# Designing a minibinder for a cyanobacterial PAS fold-4 protein

The target is a PAS fold-4 domain-containing protein from Cyanobacteriota.

Target sequence: MIRLLSKGQVQTIAGILIVDSNRRMVSLNRKFIDMWDVPQQIIVSQNEEKALELASLLVEDANSFLNSVAKLYIHTELEIYDTIKLKDGRMFERHSRPQWLENKNVGRIWRFREITECNCSLEVTAIEKKLLLFPANYQVK

Starting binder: SDSRREEIIKYIVKELKEEYGIDLTEDEAEEVIEEILNDDDFIIFENPDPKSRFLVIFLLIEEKIEDYNQ

This is the structural model for those sequences.
Amino acid sequence: MIRLLSKGQVQTIAGILIVDSNRRMVSLNRKFIDMWDVPQQIIVSQNEEKALELASLLVEDANSFLNSVAKLYIHTELEIYDTIKLKDGRMFERHSRPQWLENKNVGRIWRFREITECNCSLEVTAIEKKLLLFPANYQVK
Amino acid sequence: SDSRREEIIKYIVKELKEEYGIDLTEDEAEEVIEEILNDDDFIIFENPDPKSRFLVIFLLIEEKIEDYNQ
Repeated sequence: MIRLLSKGQVQTIAGILIVDSNRRMVSLNRKFIDMWDVPQQIIVSQNEEKALELASLLVEDANSFLNSVAKLYIHTELEIYDTIKLKDGRMFERHSRPQWLENKNVGRIWRFREITECNCSLEVTAIEKKLLLFPANYQVK
Repeated sequence: SDSRREEIIKYIVKELKEEYGIDLTEDEAEEVIEEILNDDDFIIFENPDPKSRFLVIFLLIEEKIEDYNQ
């Protein structure tokens, strides 16, 4: 059931951001730009930290949002799967994991999908989602 | 240059097979890379660092493979 509900949300296009080990935005898609209203000046700068600061103005709990990202850049092996509620009432499903090359962290991918159905109350059980997405050992080989 | 491109292609084919059991020929991998580089939906920054080029290309190939299998 939980995995089926997560797949039911896949029909929305994901906003994708790829950041290297120096927190430079090295790739992103138009969906990410639209979801987070990223200004062209920030895109050209490749500055993920500035993009994060602007994104925090859109979320209901800016402190929790900023702390979760800071934690992942301190503990680079961690993966997360959670939800973000925006001030305008939208909810995003967030998934992030590190990428390794020869046992060195080379960057991190961020995926965001808009949640549009009532299954967000079922997804409040974040422990079950985390159990389905413990991909740290999935990436460590 | 073409030699650096071929080195990235060979490395990606090797990593996809070793990490995920995905068998692509070098020609198939090159075709997917060309589709990614020509996709107007993605901004891909030029970067002289080989690790960053690997990172972007590999992750975007994984996204295409995941979408295809779903």

Every structure and binding effect described here is a computational prediction, with no experimental measurement behind it.

## The binder's strand and neighboring loop

What happens with tyrosine in place of the binder's Phe42?

Prediction: Affinity rises, making this the best design so far, on which the next builds. Both rings rest against the target's Ile16 and Asn29. Tyrosine adds a hydroxyl that might suit the polar asparagine, but no new contact explains the gain.

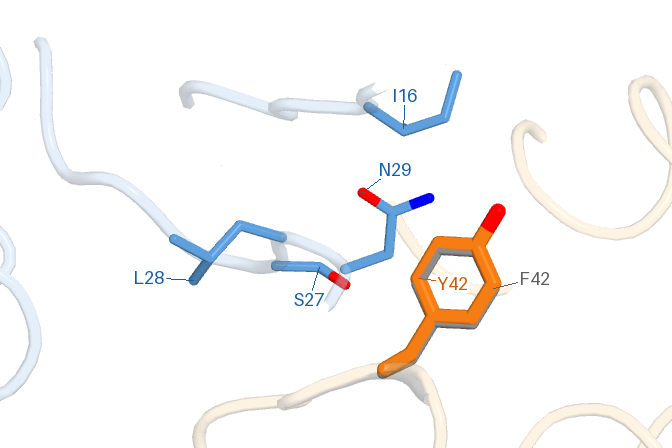
Tyrosine in place of Phe42 near target Ile16, Ser27, Leu28 and Asn29, with old side chains gray, new ones orange and target residues blue in all close-ups. Only one of the repeated predictions is pictured each time, with dashes for its possible hydrogen bonds; a bond that most other predictions lack is treated as absent in the text.

What about leucine in place of both Phe45 and Phe54?

Prediction: Affinity falls sharply, and both phenylalanines stay. The binder shifts. Leu45 keeps its backbone hydrogen bond to target Val26 and still packs there, but Leu54 loses the contact Phe54 made with target Leu101. The smaller side chains may fill these sites less well, though their effects cannot be separated here.

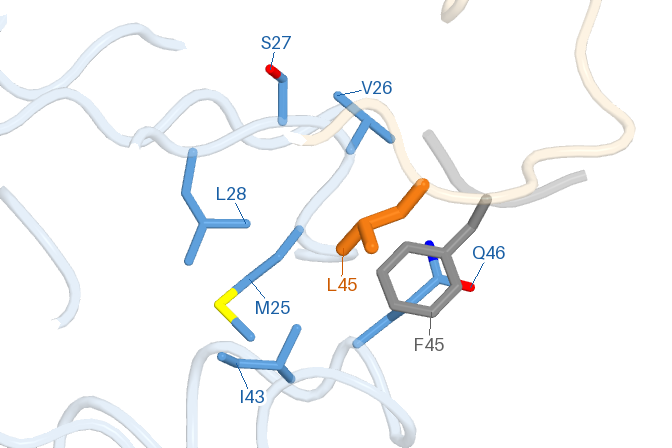
Leucine in place of Phe45, beside target Met25, Val26, Leu28, Ile43 and Gln46.

## The second and third helices

How does the binder fare with lysine in place of Glu35 and alanine in place of Lys51?

Prediction: Affinity rises, and both substitutions carry forward. In an altered pose, Lys35 reaches target Leu133, whereas Glu35 had no stable partner. Ala51 still touches target Val106 and removes a positive charge that sat near target Lys104 in the starting design. Either change could be responsible.

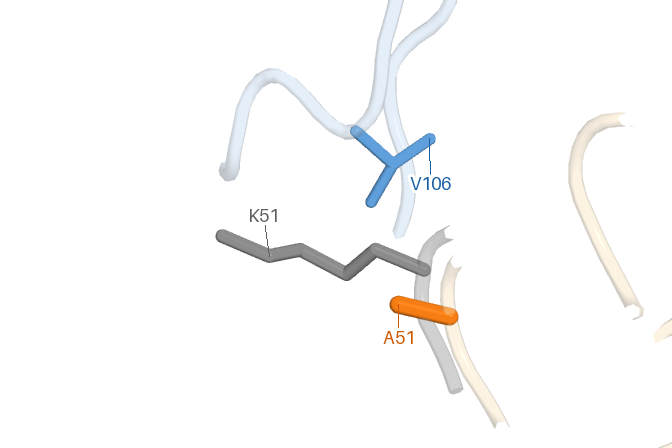
Alanine in place of Lys51 beside target Val106, with the old binder laid onto the new pose.

What does tyrosine in place of Lys64 do?

Prediction: There is a large fall in affinity, so lysine stays. Lys64 lies against target Leu133, presumably through its flexible carbon chain, while the bulky ring finds no lasting contact. The binder moves, and its Glu63 loses packing against target Ile109 and Arg111.

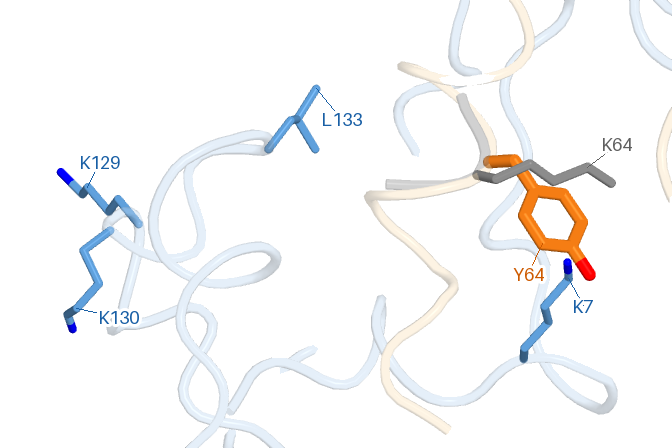
Tyrosine in place of Lys64, near target Lys129, Lys130 and Leu133.

And isoleucine in place of Val56, together with tyrosine in place of Lys64?

Prediction: Affinity again falls far below the best design so far, and neither is kept. Val56 touches target Val26 and Ser27, but isoleucine touches only Val26. Tyr64 again misses target Leu133. Since that substitution was costly alone, little can be concluded about isoleucine.

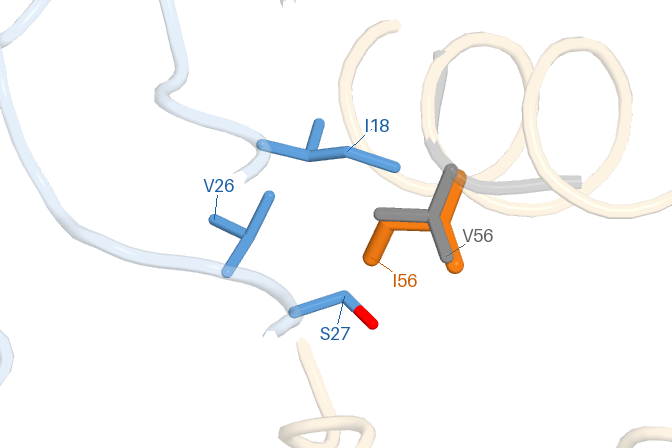
Isoleucine in place of Val56, beside target Ile18, Val26 and Ser27.

## The loop after the first helix, and the third helix

What follows from valine in place of Leu24 and serine in place of Asp67?

Prediction: Affinity falls, and the pair is dropped. Leu24 nestles against target Phe134 and Tyr138; the shorter valine loses both as the pose changes. Ser67 only grazes target Gln11, where aspartate had no stable contact. Lost hydrophobic packing is the likelier cause.

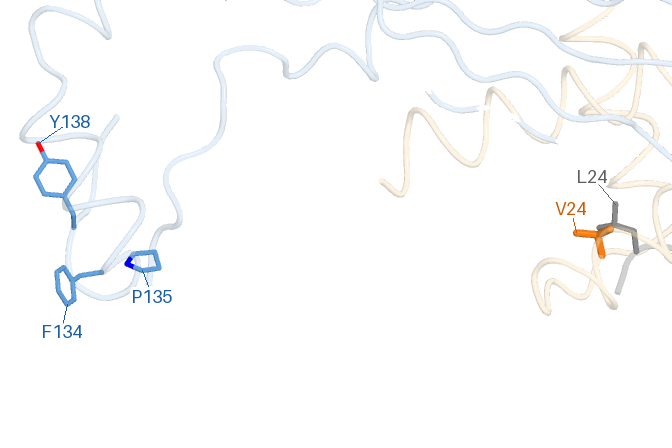
Valine in place of Leu24, near target Phe134, Pro135 and Tyr138.

What about threonine in place of Leu59 and asparagine in place of Glu63?

Prediction: Affinity holds roughly steady, and the best design so far stands. Like leucine, Thr59 packs against target Ile18 and Ile109, but it hydrogen-bonds to target Gln99 where leucine only touched it. Asn63 trades glutamate's packing and salt bridge with target Arg111 for a hydrogen bond. Gains and losses may cancel.

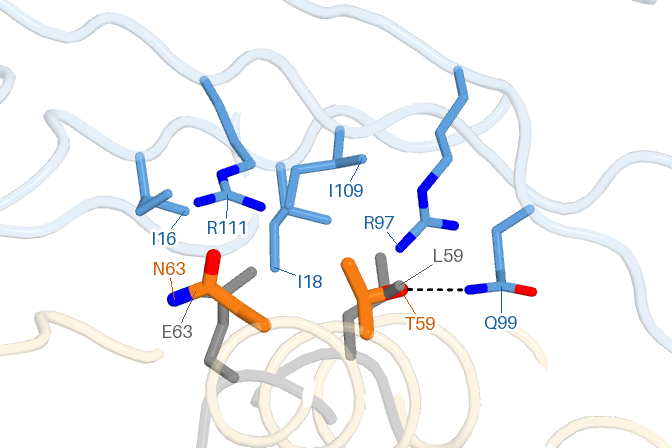
Threonine in place of Leu59 and asparagine in place of Glu63, among target Ile16, Ile18, Gln99, Ile109 and Arg111.

How do isoleucine in place of Tyr20 and asparagine in place of Glu66 compare?

Prediction: Affinity is essentially unchanged, and neither is adopted. Tyr20 only brushed target Lys141, and isoleucine makes no lasting contact. Asn66 gives up a salt bridge to target Arg111, while binder Glu19 gains a hydrogen bond to target Gln99. That bridge seems dispensable, perhaps because Glu63 also pairs with the arginine.

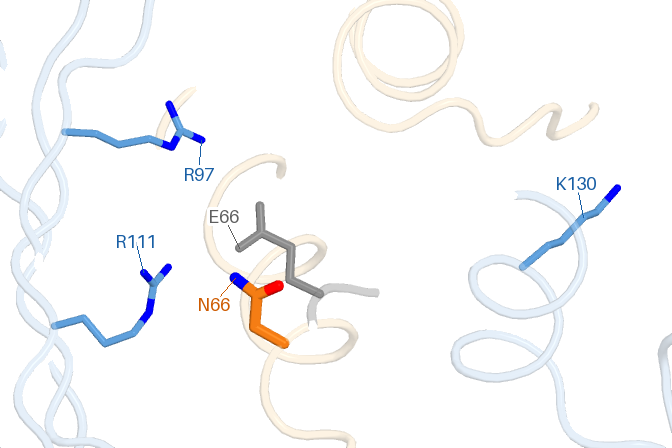
Asparagine in place of Glu66, near target Arg97, Arg111 and Lys130.

What comes of methionine in place of Ile22 and glutamine in place of Asn69?

Prediction: The pair makes affinity fall and is set aside. Ile22 leans on target Phe134, which the more flexible methionine fails to hold. Neither residue at 69 engages the target steadily, so suspicion rests on position 22.

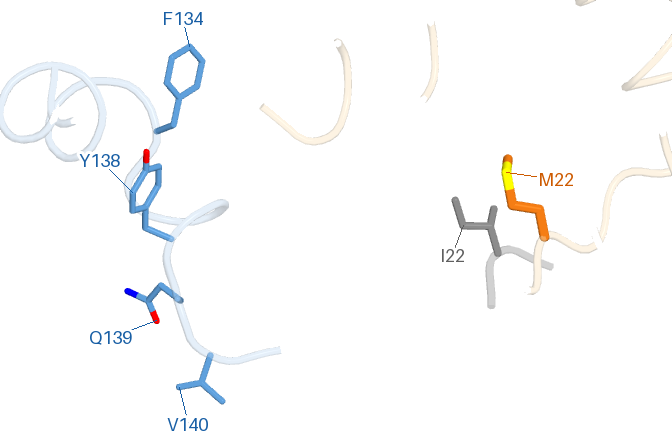
Methionine in place of Ile22, near target Phe134, Tyr138 and Val140.

## The third helix against the target's sheet

What happens with alanine in place of Asp41 and isoleucine in place of Leu55?

Prediction: Affinity falls steeply, and both are discarded. Ala41 preserves the backbone hydrogen bond to target Arg30. Leu55 fits among target Ile18, Asp20, Gln99, Val106 and Gly107, whereas isoleucine, in a shifted pose, retains only Asp20 and Val106. Branching closer to the backbone probably suits this pocket poorly.

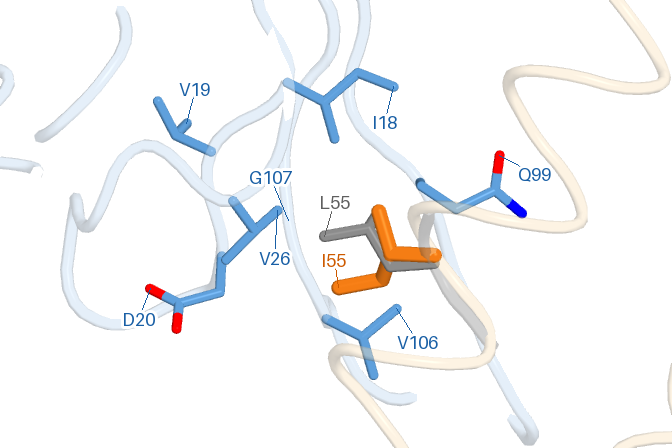
Isoleucine in place of Leu55, among target Ile18, Asp20, Gln99, Val106 and Gly107.

And glutamate in place of Leu55, with alanine in place of Asp67?

Prediction: Affinity falls a long way, and the design is not kept. No reliable binding arrangement emerges, so its contacts are unknown. Asp67 had no stable partner to lose; placing a negative charge in leucine's largely nonpolar pocket, near target Asp20, is the more plausible problem.

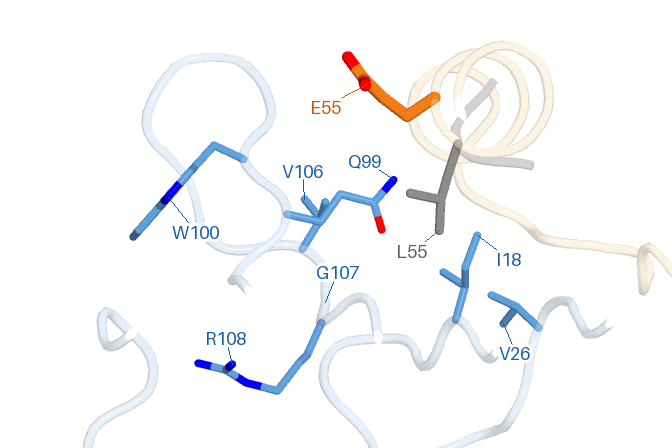
Glutamate in place of Leu55 in an uncertain pose, near target Ile18, Gln99, Val106 and Gly107.

What about methionine in place of both Glu63 and Asp67?

Prediction: Affinity falls, so neither carries forward. The pose changes, yet Met63 packs against target Ile16, Ile109 and Arg111 as glutamate did. It cannot form the salt bridge to Arg111, which may explain the loss. Met67, like aspartate, finds no steady partner.

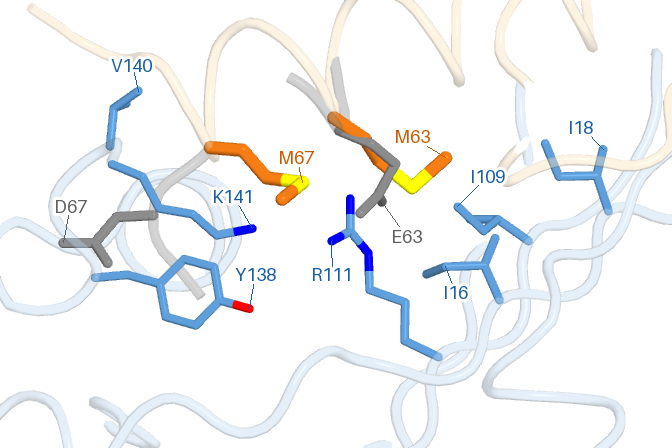
Methionine in place of Glu63 and Asp67, with target Ile16, Ile109, Arg111 and Tyr138 and the old binder laid onto the new pose.

What does asparagine in place of Glu63 do alone?

Prediction: The fall in affinity is large, and glutamate stays. Shorter and uncharged, asparagine loses target Ile109 and Arg111, keeping only Ile16 as the binder shifts. The same substitution was tolerated alongside Thr59, suggesting that threonine compensated.

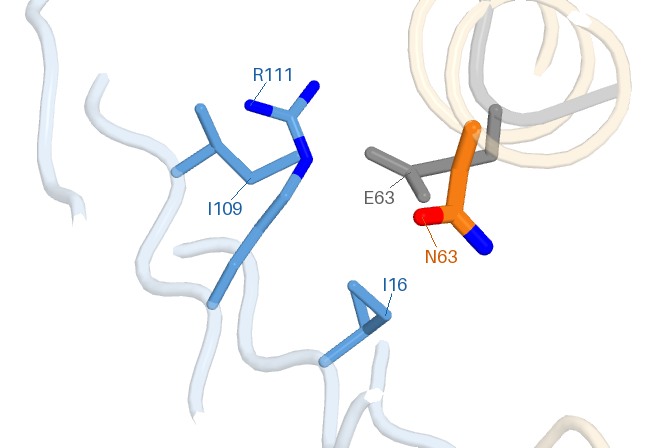
Asparagine in place of Glu63, near target Ile16, Ile109 and Arg111.

How does aspartate in place of Glu62 fare?

Prediction: Affinity falls, and Glu62 remains. The salt bridge to target Arg97 survives, but the binder moves: Glu63 loses packing and Glu66 loses its bridge to target Arg111, although Asp67 gains one to target Arg113. The shorter acid may reach Arg97 only by displacing the helix.

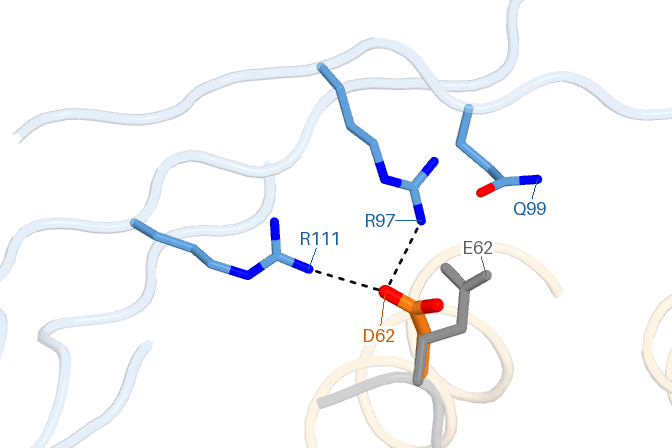
Aspartate in place of Glu62, near target Arg97, Gln99 and Arg111.

What follows from glutamine in place of Leu55 and leucine in place of Phe58?

Prediction: Affinity falls markedly, and both are dropped. In a shifted pose, Gln55 hydrogen-bonds to target Gln99 but loses leucine's contacts with target Ile18, Asp20 and Gly107. Leu58 no longer reaches Gln99 as the ring did. The polar bonding apparently cannot repay the lost packing.

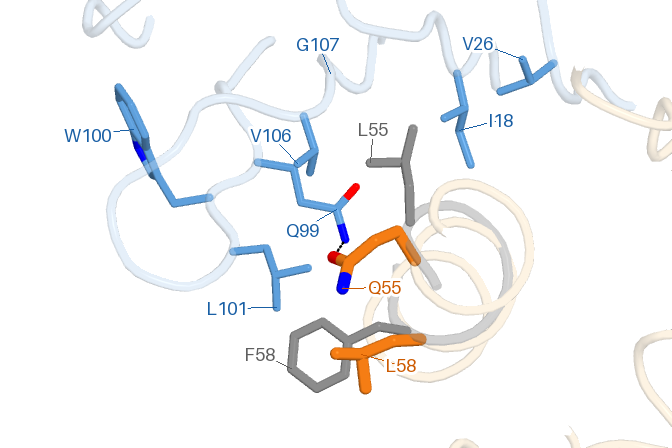
Glutamine in place of Leu55 and leucine in place of Phe58, near target Ile18, Gln99, Leu101 and Val106.

What about leucine in place of Phe54 alone?

Prediction: A steep fall in affinity keeps phenylalanine in place. Leucine still touches target Leu101, but the binder moves, parting its Tyr11 from target Glu102 and its Leu55 from target Asp20. The broad ring may help seat the helix, and its loss could account for the earlier result with leucine at both 45 and 54.

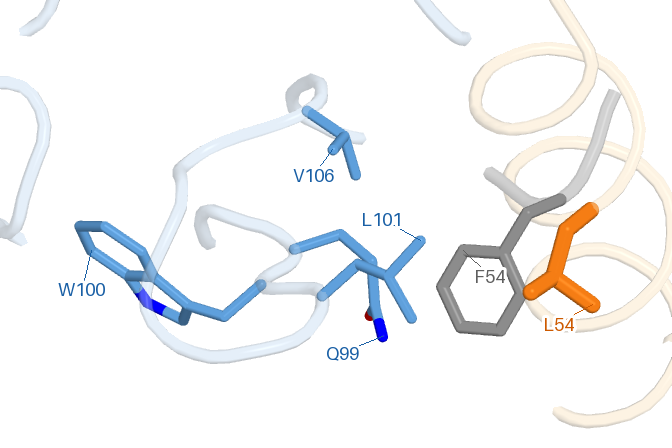
Leucine in place of Phe54, near target Gln99, Leu101 and Val106.

And threonine in place of Leu59, with glutamate in place of Asp67?

Prediction: Affinity rises, and both are kept. Thr59 retains leucine's packing against target Ile18 and Ile109 and hydrogen-bonds to target Gln99, as binder Glu62 now does too. Neither acid at 67 makes a stable contact. Threonine, with its methyl and hydroxyl, likely suits this mixed surface, though it is never tested alone.

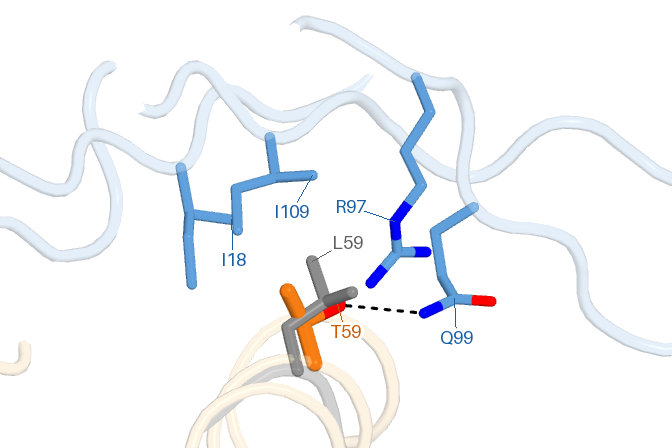
Threonine in place of Leu59, among target Ile18, Arg97, Gln99 and Ile109.

## The whole interface

This last design is the best overall, carrying Lys35, Tyr42, Ala51, Thr59 and Glu67. Its predicted affinity is far above the starting binder's, and its interface is modelled with confidence.

Final binder: SDSRREEIIKYIVKELKEEYGIDLTEDEAEEVIEKILNDDDYIIFENPDPASRFLVIFTLIEEKIEEYNQ

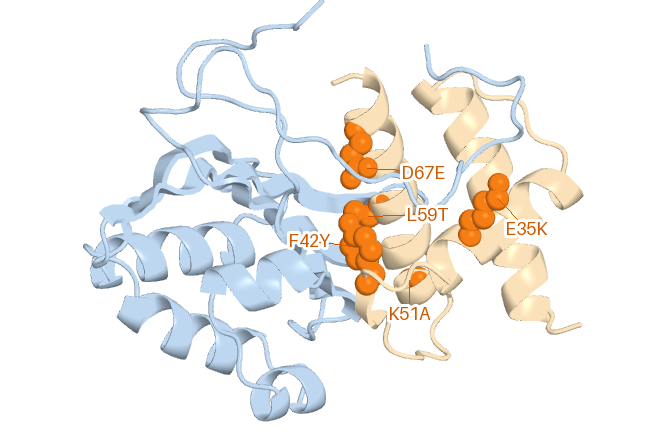
The final complex, with the target pale blue, the binder pale orange and side chains that differ from the start shown as orange spheres.

The predictions favor a binder whose residues 41, 43 and 45 make backbone hydrogen bonds to target Arg30, Leu28 and Val26, with tyrosine at 42. On the third helix, they favor phenylalanine at 54 against target Leu101, leucine at 55 in the pocket by target Ile18 and Val106, and probably threonine at 59 beside target Gln99. Glutamates at 62 and 63 supply the charge and reach for target Arg97 and Arg111. Ile22, Leu24, Lys35 and Lys64 appear to suit the target's loop from Leu133 to Tyr138.

The predictions argue against shortening those glutamates, replacing the ring at 54 with leucine, or putting tyrosine at 64. Isoleucine and polar residues at 55 also look unfavorable, though each was tried only alongside another substitution.